# A nanobody against the RNA polymerase subunit Rpo3

Our target is DNA-directed RNA polymerase subunit Rpo3 from Pyrobaculum islandicum: MPKATIVEKTPLFLKAVIEGAYPSLVNSIRRVIISELPVMAIDYVVIVSNTSVMYDEMLAHRLGLVPLTTPLQALPPIEDCETGLVDPSECTVRLMLQINAESDKIVYSGDLVSERPDVVPVYKDIPIVKLVKGQSIILEAYAKLGRAKEHAKWQAALASYYYYPRIKVLDEKCKEECKDICKELTNPFECTFNKAWTCRDICGDRLIVEWDRYKYVFWVESFGNYDVETALREAFRILKKKFSDFITTLTQKAGSLVETKV

Our starting binder is this nanobody: QVQLVETGGGLVQPGGSLRLSCTASGFTFSDYAMNWVRQAPGKGLEWLSDISGSGGSTYYADSVKGRFTISRDNAKNTLYLQMNSLQPDDTAVYFCARRTTREWDKTGWKIYHTDYWGQGTQVTVSS

Predicted complex (target, then binder):
Amino acid sequence: MPKATIVEKTPLFLKAVIEGAYPSLVNSIRRVIISELPVMAIDYVVIVSNTSVMYDEMLAHRLGLVPLTTPLQALPPIEDCETGLVDPSECTVRLMLQINAESDKIVYSGDLVSERPDVVPVYKDIPIVKLVKGQSIILEAYAKLGRAKEHAKWQAALASYYYYPRIKVLDEKCKEECKDICKELTNPFECTFNKAWTCRDICGDRLIVEWDRYKYVFWVESFGNYDVETALREAFRILKKKFSDFITTLTQKAGSLVETKV
Amino acid sequence: QVQLVETGGGLVQPGGSLRLSCTASGFTFSDYAMNWVRQAPGKGLEWLSDISGSGGSTYYADSVKGRFTISRDNAKNTLYLQMNSLQPDDTAVYFCARRTTREWDKTGWKIYHTDYWGQGTQVTVSS
């Protein structure tokens, strides 16, 4: 039975020790977190006016990279949007940017006005473009749920893992010789697996690095679209659905082969 | 040749109403979303409203929501803006504009523009 022990947890960060899982399972969770979590991001824009020095494609690019809060429980599941089970308008959020500069000013992400108060810029102080007096930006921005595998603007979180290192120091001088790499050689949360092997290269036989192939340190960092707990729950939901779909496919193909053999 | 011609502007008293029309020619009107935009004297452009090609989706700026109604008659190639409860700060030149269907296809971003504008019609709200 896989076991997880929480080491550190904040709203946007989680670190845990995972034991008794195959690397394939841990890596599957990591890959889902990095590439498949849905978040809201601006997908297209309608330019009414742009007299700024920033050309339309660059402006659209910068707007697309503005992280948006993503209330997953208040939005339709991304799969329902993709399959057409819900009206496309329920899956799209409109934001307006409407600035006529009466003096020199910087346009910030917070100047976007959303039709949904629960889908807004995570950070309101991201600079978009500087306007001089007389310049304007008037546009409609349309956000939708998407996944990082389609475009990096939809990235919700980072995740990684390393084997849990067990370090035995045979010569205390090794601690000083390796202090720039690992401040605490026997702390598996500071002296990570790769750092421990770097210290092994310095110290030779005076440092022993051991590990269990089924024990890992796993961490997740959310970009703020939602908290890390929401990110993890969604990652496991996606993974569970992948296994369910795979089992359904195998059952249908097996049944179909039996039915078609005369 | 694409043409957009606005009509229906004029002088009106505060609290009054006007209906603007925008007659379209030179393109398949029902294929295009349309906008209303205004420009007050000495001010920049202000977006007011959008309507989809079919007329099924409408959007409004907060400054006019509840007072203005966008509509279209695709059989007559005409866009409308019904303006109620007009106030002096609604004084402006009102433009209809067409939203392009062209997308930027090489960046992974979709960018639409307002590519054709009418000449505008003056609306003046004054006692």

The target site has a strand, Ile42 to Ser49, rich in hydrophobic side chains, and a helical stretch carrying Asp56, Glu57, Ala60 and His61. Other strands contribute Arg94 and Glu140.

Every structure and every shift in binding here comes from computation, not experiment. Residues are numbered sequentially along each chain, without an antibody scheme. Each variant is compared with its parent, the best design so far.

## The binder's CDR3 and CDR2

We begin in CDR3 with p.Lys110Leu/p.Tyr112Ile, and get a poorer predicted binder. Aliphatic side chains replace a positive charge and an aromatic ring. Neither the start nor this variant can be placed reliably on the target, so we have no contacts to explain the loss, and we keep the start.

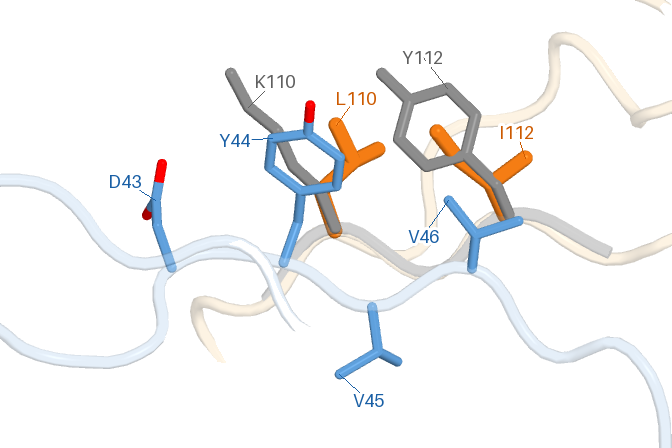
Substitutions p.Lys110Leu/p.Tyr112Ile near target Asp43 to Val46, with old side chains gray, new ones orange and target residues blue. Dashes in these pictures mark polar contacts in a single prediction; the description keeps to bonds found in a majority of the models.

Next, p.Ile111Tyr/p.His113Tyr puts two tyrosines into CDR3, and it too is a poorer predicted binder. Its placement remains uncertain, and we cannot tell which substitution does the harm.

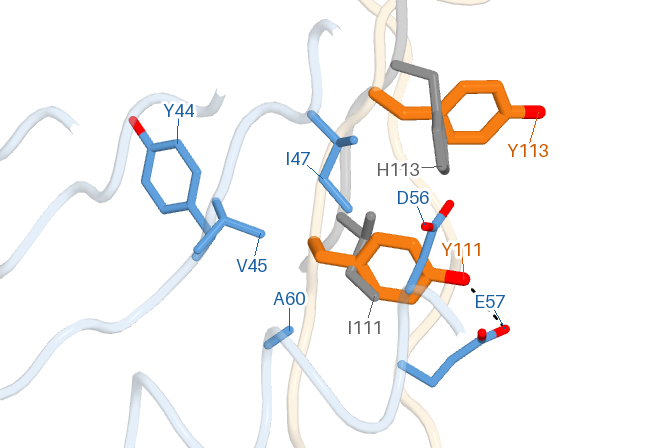
Substitutions p.Ile111Tyr/p.His113Tyr with target Val45, Ile47, Asp56, Glu57 and Ala60.

Pairing CDR2 with CDR3, p.Asp50Ser/p.His113Tyr gives a better predicted binder. Now we have an interface we can read. Binder Ser50 hydrogen-bonds to target Glu140, while binder Tyr113 rests against target Ile47 and Asp56 and hydrogen-bonds to that aspartate.

Serine may relieve repulsion between two acids, and tyrosine plausibly suits a partly oily, partly polar patch. They arrive together, so neither gets sole credit, and both go into the new parent.

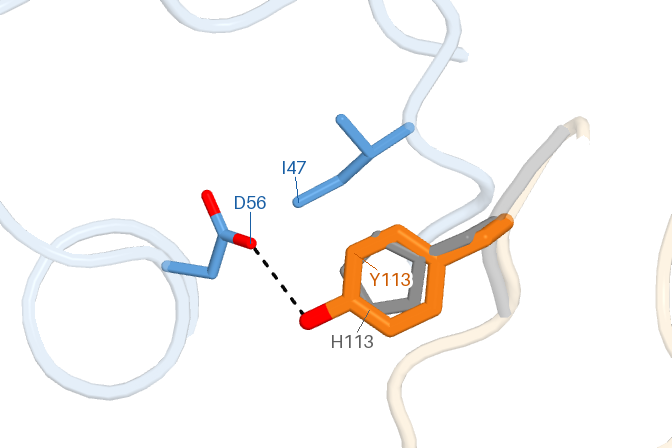
Substitution p.His113Tyr beside target Ile47 and Asp56.

## The target's helical stretch and Glu140

With p.Ile111Trp in CDR3, predicted binding is essentially unchanged. The isoleucine touches target Val45, Ile47, Asp56, Glu57 and Ala60, and tryptophan keeps all but Val45. Elsewhere, target Glu140 gains hydrogen bonds from binder Asn35 and Trp47 but loses its salt bridge to binder Arg99. Such gains and losses may cancel, and Ile111 stays.

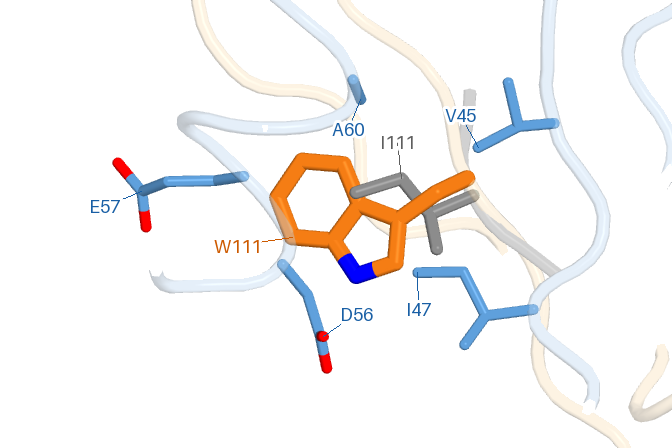
Substitution p.Ile111Trp among target Val45, Ile47, Asp56, Glu57 and Ala60.

The CDR3 variant p.Arg99Gln/p.Tyr113His is a far poorer predicted binder. In the parent, Arg99 lies against target Val46, pairs with the charge of Glu140 and hydrogen-bonds to Tyr142. Glutamine has no charge, and histidine lacks the hydroxyl that tyrosine offers target Asp56. The complex is no longer well defined, and either substitution, or both, could be responsible.

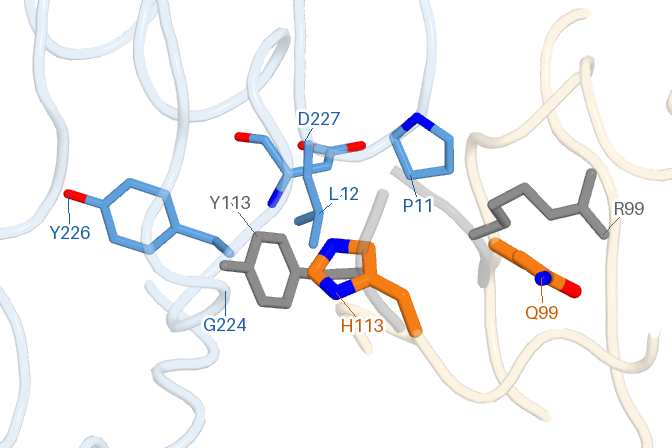
Substitutions p.Arg99Gln/p.Tyr113His, with the parent overlaid on the variant's pose near target Pro11, Leu12, Gly224, Tyr226 and Asp227.

Take p.Ser50Met/p.Tyr113His instead, and again we have a much poorer predicted binder. It replaces the side chains that hydrogen-bond to target Glu140 and Asp56, and leaves no dependable binding geometry. These two variants share the loss of binder Tyr113, which suggests that it matters, though neither isolates it. The parent stands.

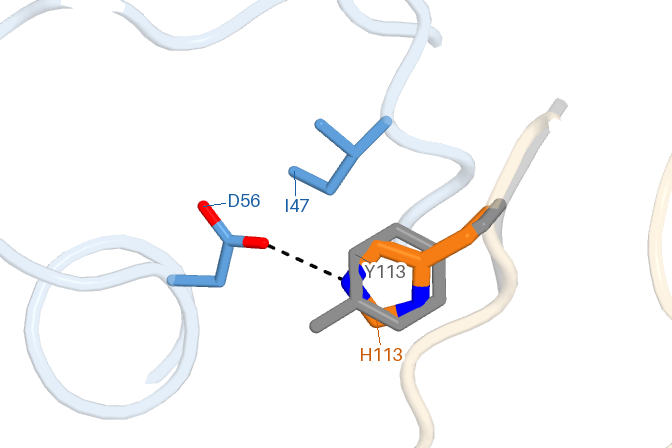
Substitution p.Tyr113His beside target Ile47 and Asp56.

Now consider p.Trp109Phe in CDR3, a far better predicted binder. Tryptophan sits against target Ala60, His61 and His151. Phenylalanine keeps those neighbors and also reaches Gly64, Leu65 and Lys153. Farther off, binder Trp47 shifts from target Arg94 to Glu140, and the backbone of binder Thr58 hydrogen-bonds to that arginine.

Notice that the smaller ring touches more of the target. A reasonable inference is that it settles into a hollow, left by the small alanine and glycine, that tryptophan fits less well. We carry Phe109 forward.

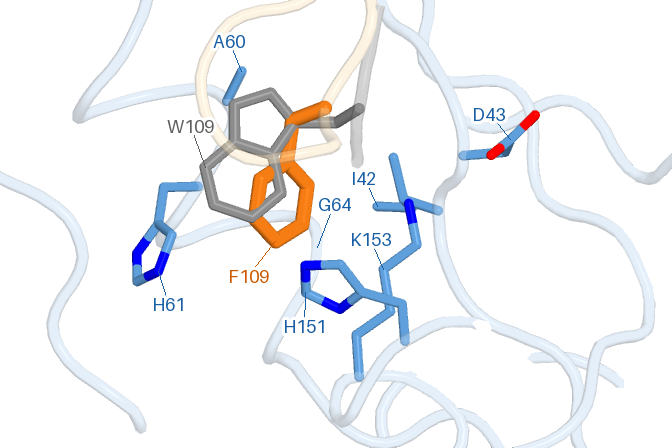
Substitution p.Trp109Phe among target Ala60, His61, Gly64, His151 and Lys153.

## The target strand at Val46 and Val48

Further along CDR3, p.Thr114Phe yields a poorer predicted binder. Threonine touches target Val48 and hydrogen-bonds to the backbone of target Ile47 through both its own backbone and its side chain. Phenylalanine covers target Val46 and Val48 but gives up those bonds, and binder Arg99 loses its salt bridge to target Glu140. The added hydrophobic contact apparently fails to repay the cost.

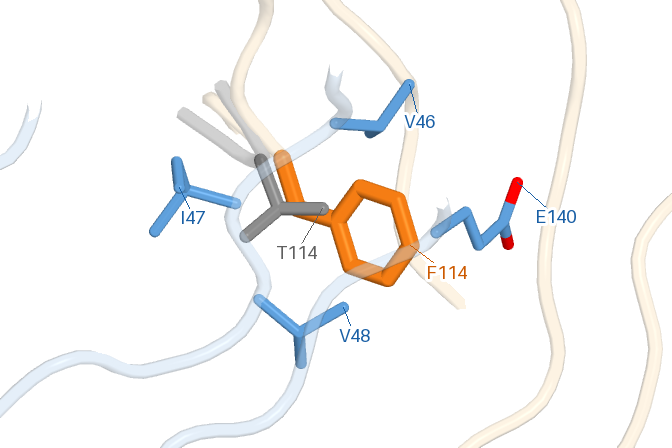
Substitution p.Thr114Phe with target Val46, Ile47, Val48 and Glu140.

The variant p.Thr114Leu is about as good a predicted binder as the parent. Leucine keeps the contact with target Val48, and binder Val37 joins it there, but the bonds to target Ile47 go, as does the salt bridge from binder Arg99. Those polar contacts therefore seem replaceable. With no net gain, the parent keeps threonine.

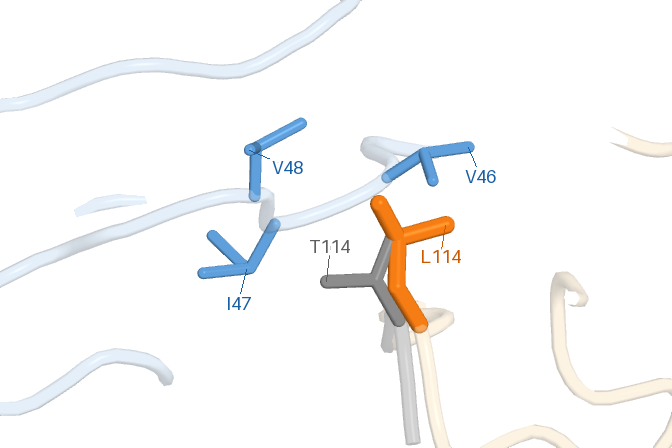
Substitution p.Thr114Leu against target Val46, Ile47 and Val48.

From p.Thr114Met we get a poorer predicted binder. Like leucine, methionine touches target Val48 without bonding to Ile47. In the binder's framework, Trp47 gains contacts, but Leu45 loses its backbone hydrogen bond to target Asn100 and Trp117 leaves target Val48. These losses, or methionine's flexibility, may account for the difference from leucine.

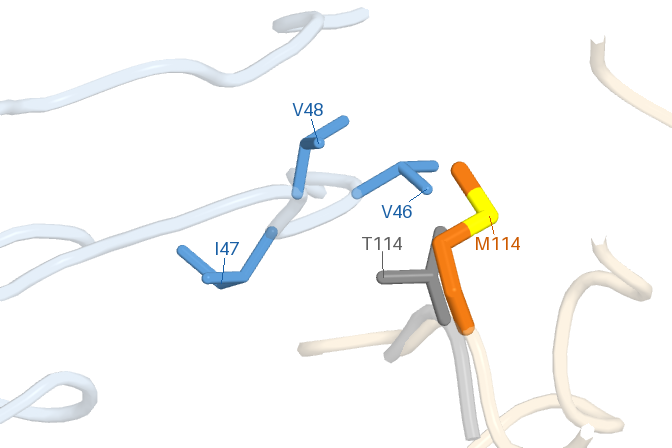
Substitution p.Thr114Met against target Val46, Ile47 and Val48.

At the same position, p.Thr114Tyr makes a better predicted binder. Tyrosine also forgoes threonine's bonds to target Ile47, but it lies across Val46 and Val48 and hydrogen-bonds to Glu140. Binder Ser50 loses its own bond to that glutamate, and binder Trp47 returns to target Arg94.

Compare this with phenylalanine, which covers the same valines. The only chemical difference is the hydroxyl, so its hydrogen bond is the likely advantage. Tyr114 joins the parent.

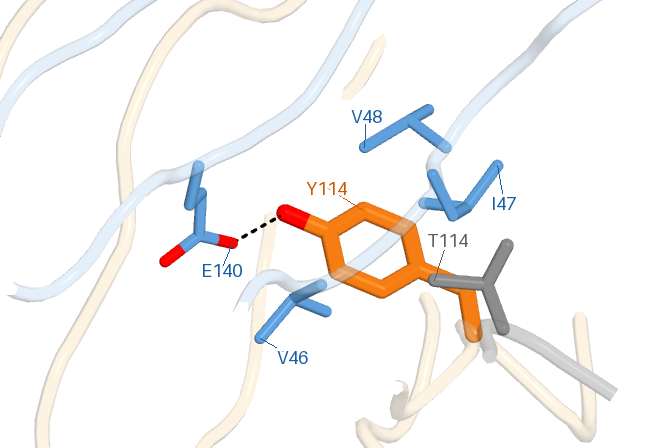
Substitution p.Thr114Tyr with target Val46, Ile47, Val48 and Glu140.

Near the start of CDR3, p.Arg99Tyr produces a far poorer predicted binder. In this parent, the arginine simply leans on target Val46, and tyrosine does the same. The variant even gains hydrogen bonds, from binder Ser50 to target Glu140 and from binder Trp104 to target Glu57. The contacts do not explain this result, although a positive charge may be useful near the target's acidic residues.

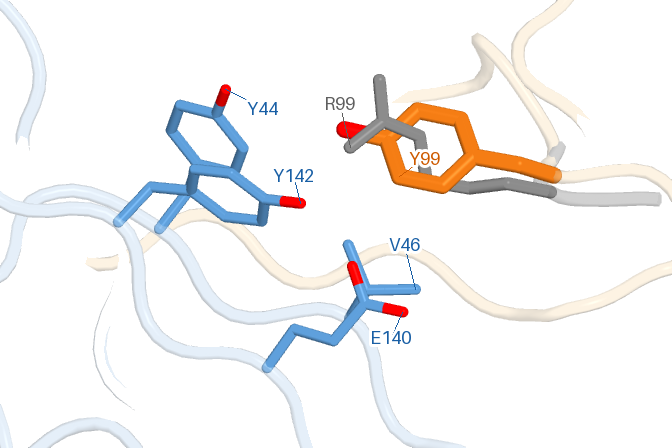
Substitution p.Arg99Tyr near target Tyr44, Val46, Glu140 and Tyr142.

With p.Tyr114Gly, we have a much poorer predicted binder. Glycine offers no ring for target Val46 and Val48 and no hydroxyl for Glu140, and the nanobody's position becomes uncertain. The extra backbone freedom may also loosen CDR3. We keep Tyr114.

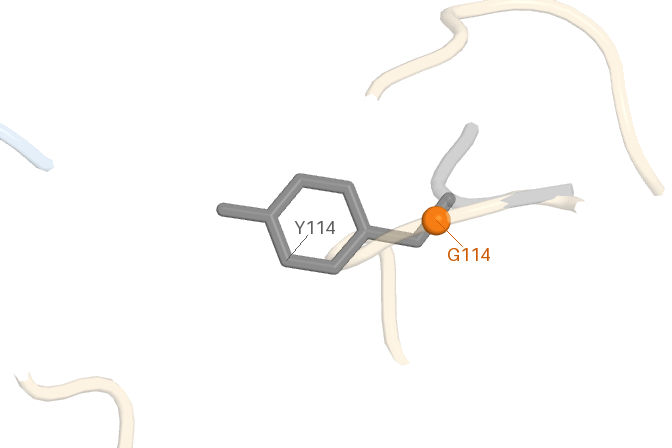
Substitution p.Tyr114Gly, with the parent overlaid on the variant's pose and no target residue close enough to draw.

## CDR2 beside target Arg94

In CDR2, p.Tyr59Lys is probably a poorer predicted binder. The tyrosine rests against target Arg94. Lysine keeps that contact and forms a salt bridge with target Glu115, while binder Lys106 gains one with target Glu57. But the substitution also puts a positive charge next to the arginine, and that repulsion may outweigh the gains. Tyr59 stays.

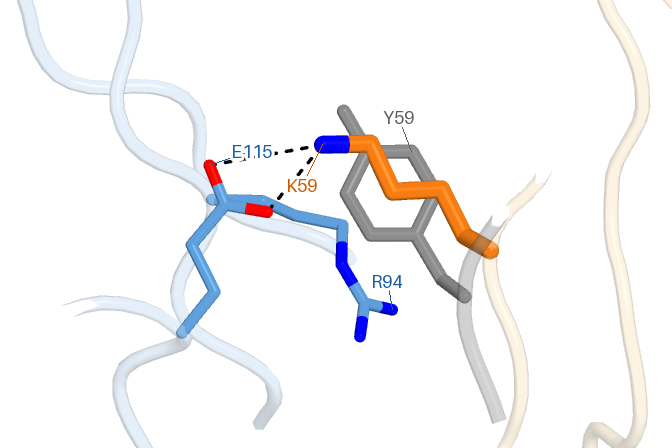
Substitution p.Tyr59Lys with target Arg94 and Glu115.

## The whole interface

The best design carries p.Asp50Ser/p.Trp109Phe/p.His113Tyr/p.Thr114Tyr and is a far better predicted binder than the start.

Here is its sequence: QVQLVETGGGLVQPGGSLRLSCTASGFTFSDYAMNWVRQAPGKGLEWLSSISGSGGSTYYADSVKGRFTISRDNAKNTLYLQMNSLQPDDTAVYFCARRTTREWDKTGFKIYYYDYWGQGTQVTVSS

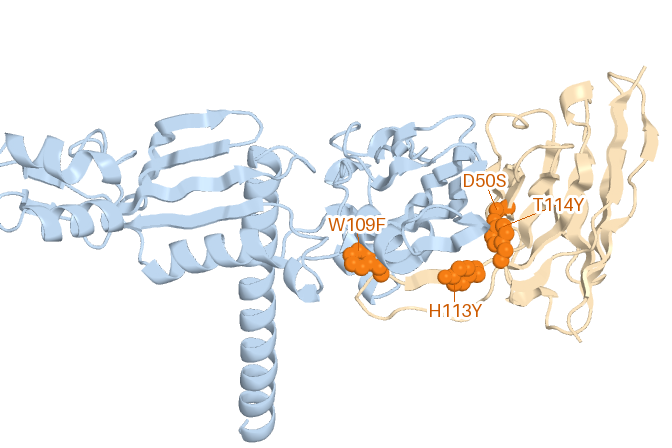
The whole final complex, with the target pale blue, the binder pale orange and side chains that differ from the start as orange spheres.

So what does this target want? The predictions favor a CDR3 that runs along the target strand. Binder Lys110 and Tyr112 pair backbone to backbone with target Asp43, Val45 and Ile47, and the lysine adds a salt bridge to Asp43. The binder's framework lends support through Leu45, Trp47 and Trp117.

Around that core, the predictions favor phenylalanine over tryptophan at binder position 109, against the helical stretch, while isoleucine is enough at 111. They favor tyrosines at 113 and 114, each offering a ring to hydrophobic surface and a hydroxyl to an acid, with arginine at 99 and serine at 50. The evidence for 50 and 113 comes only from paired substitutions.

They disfavor tyrosine at binder position 99, glycine, methionine or phenylalanine at 114, and probably lysine at 59, where its charge faces target Arg94.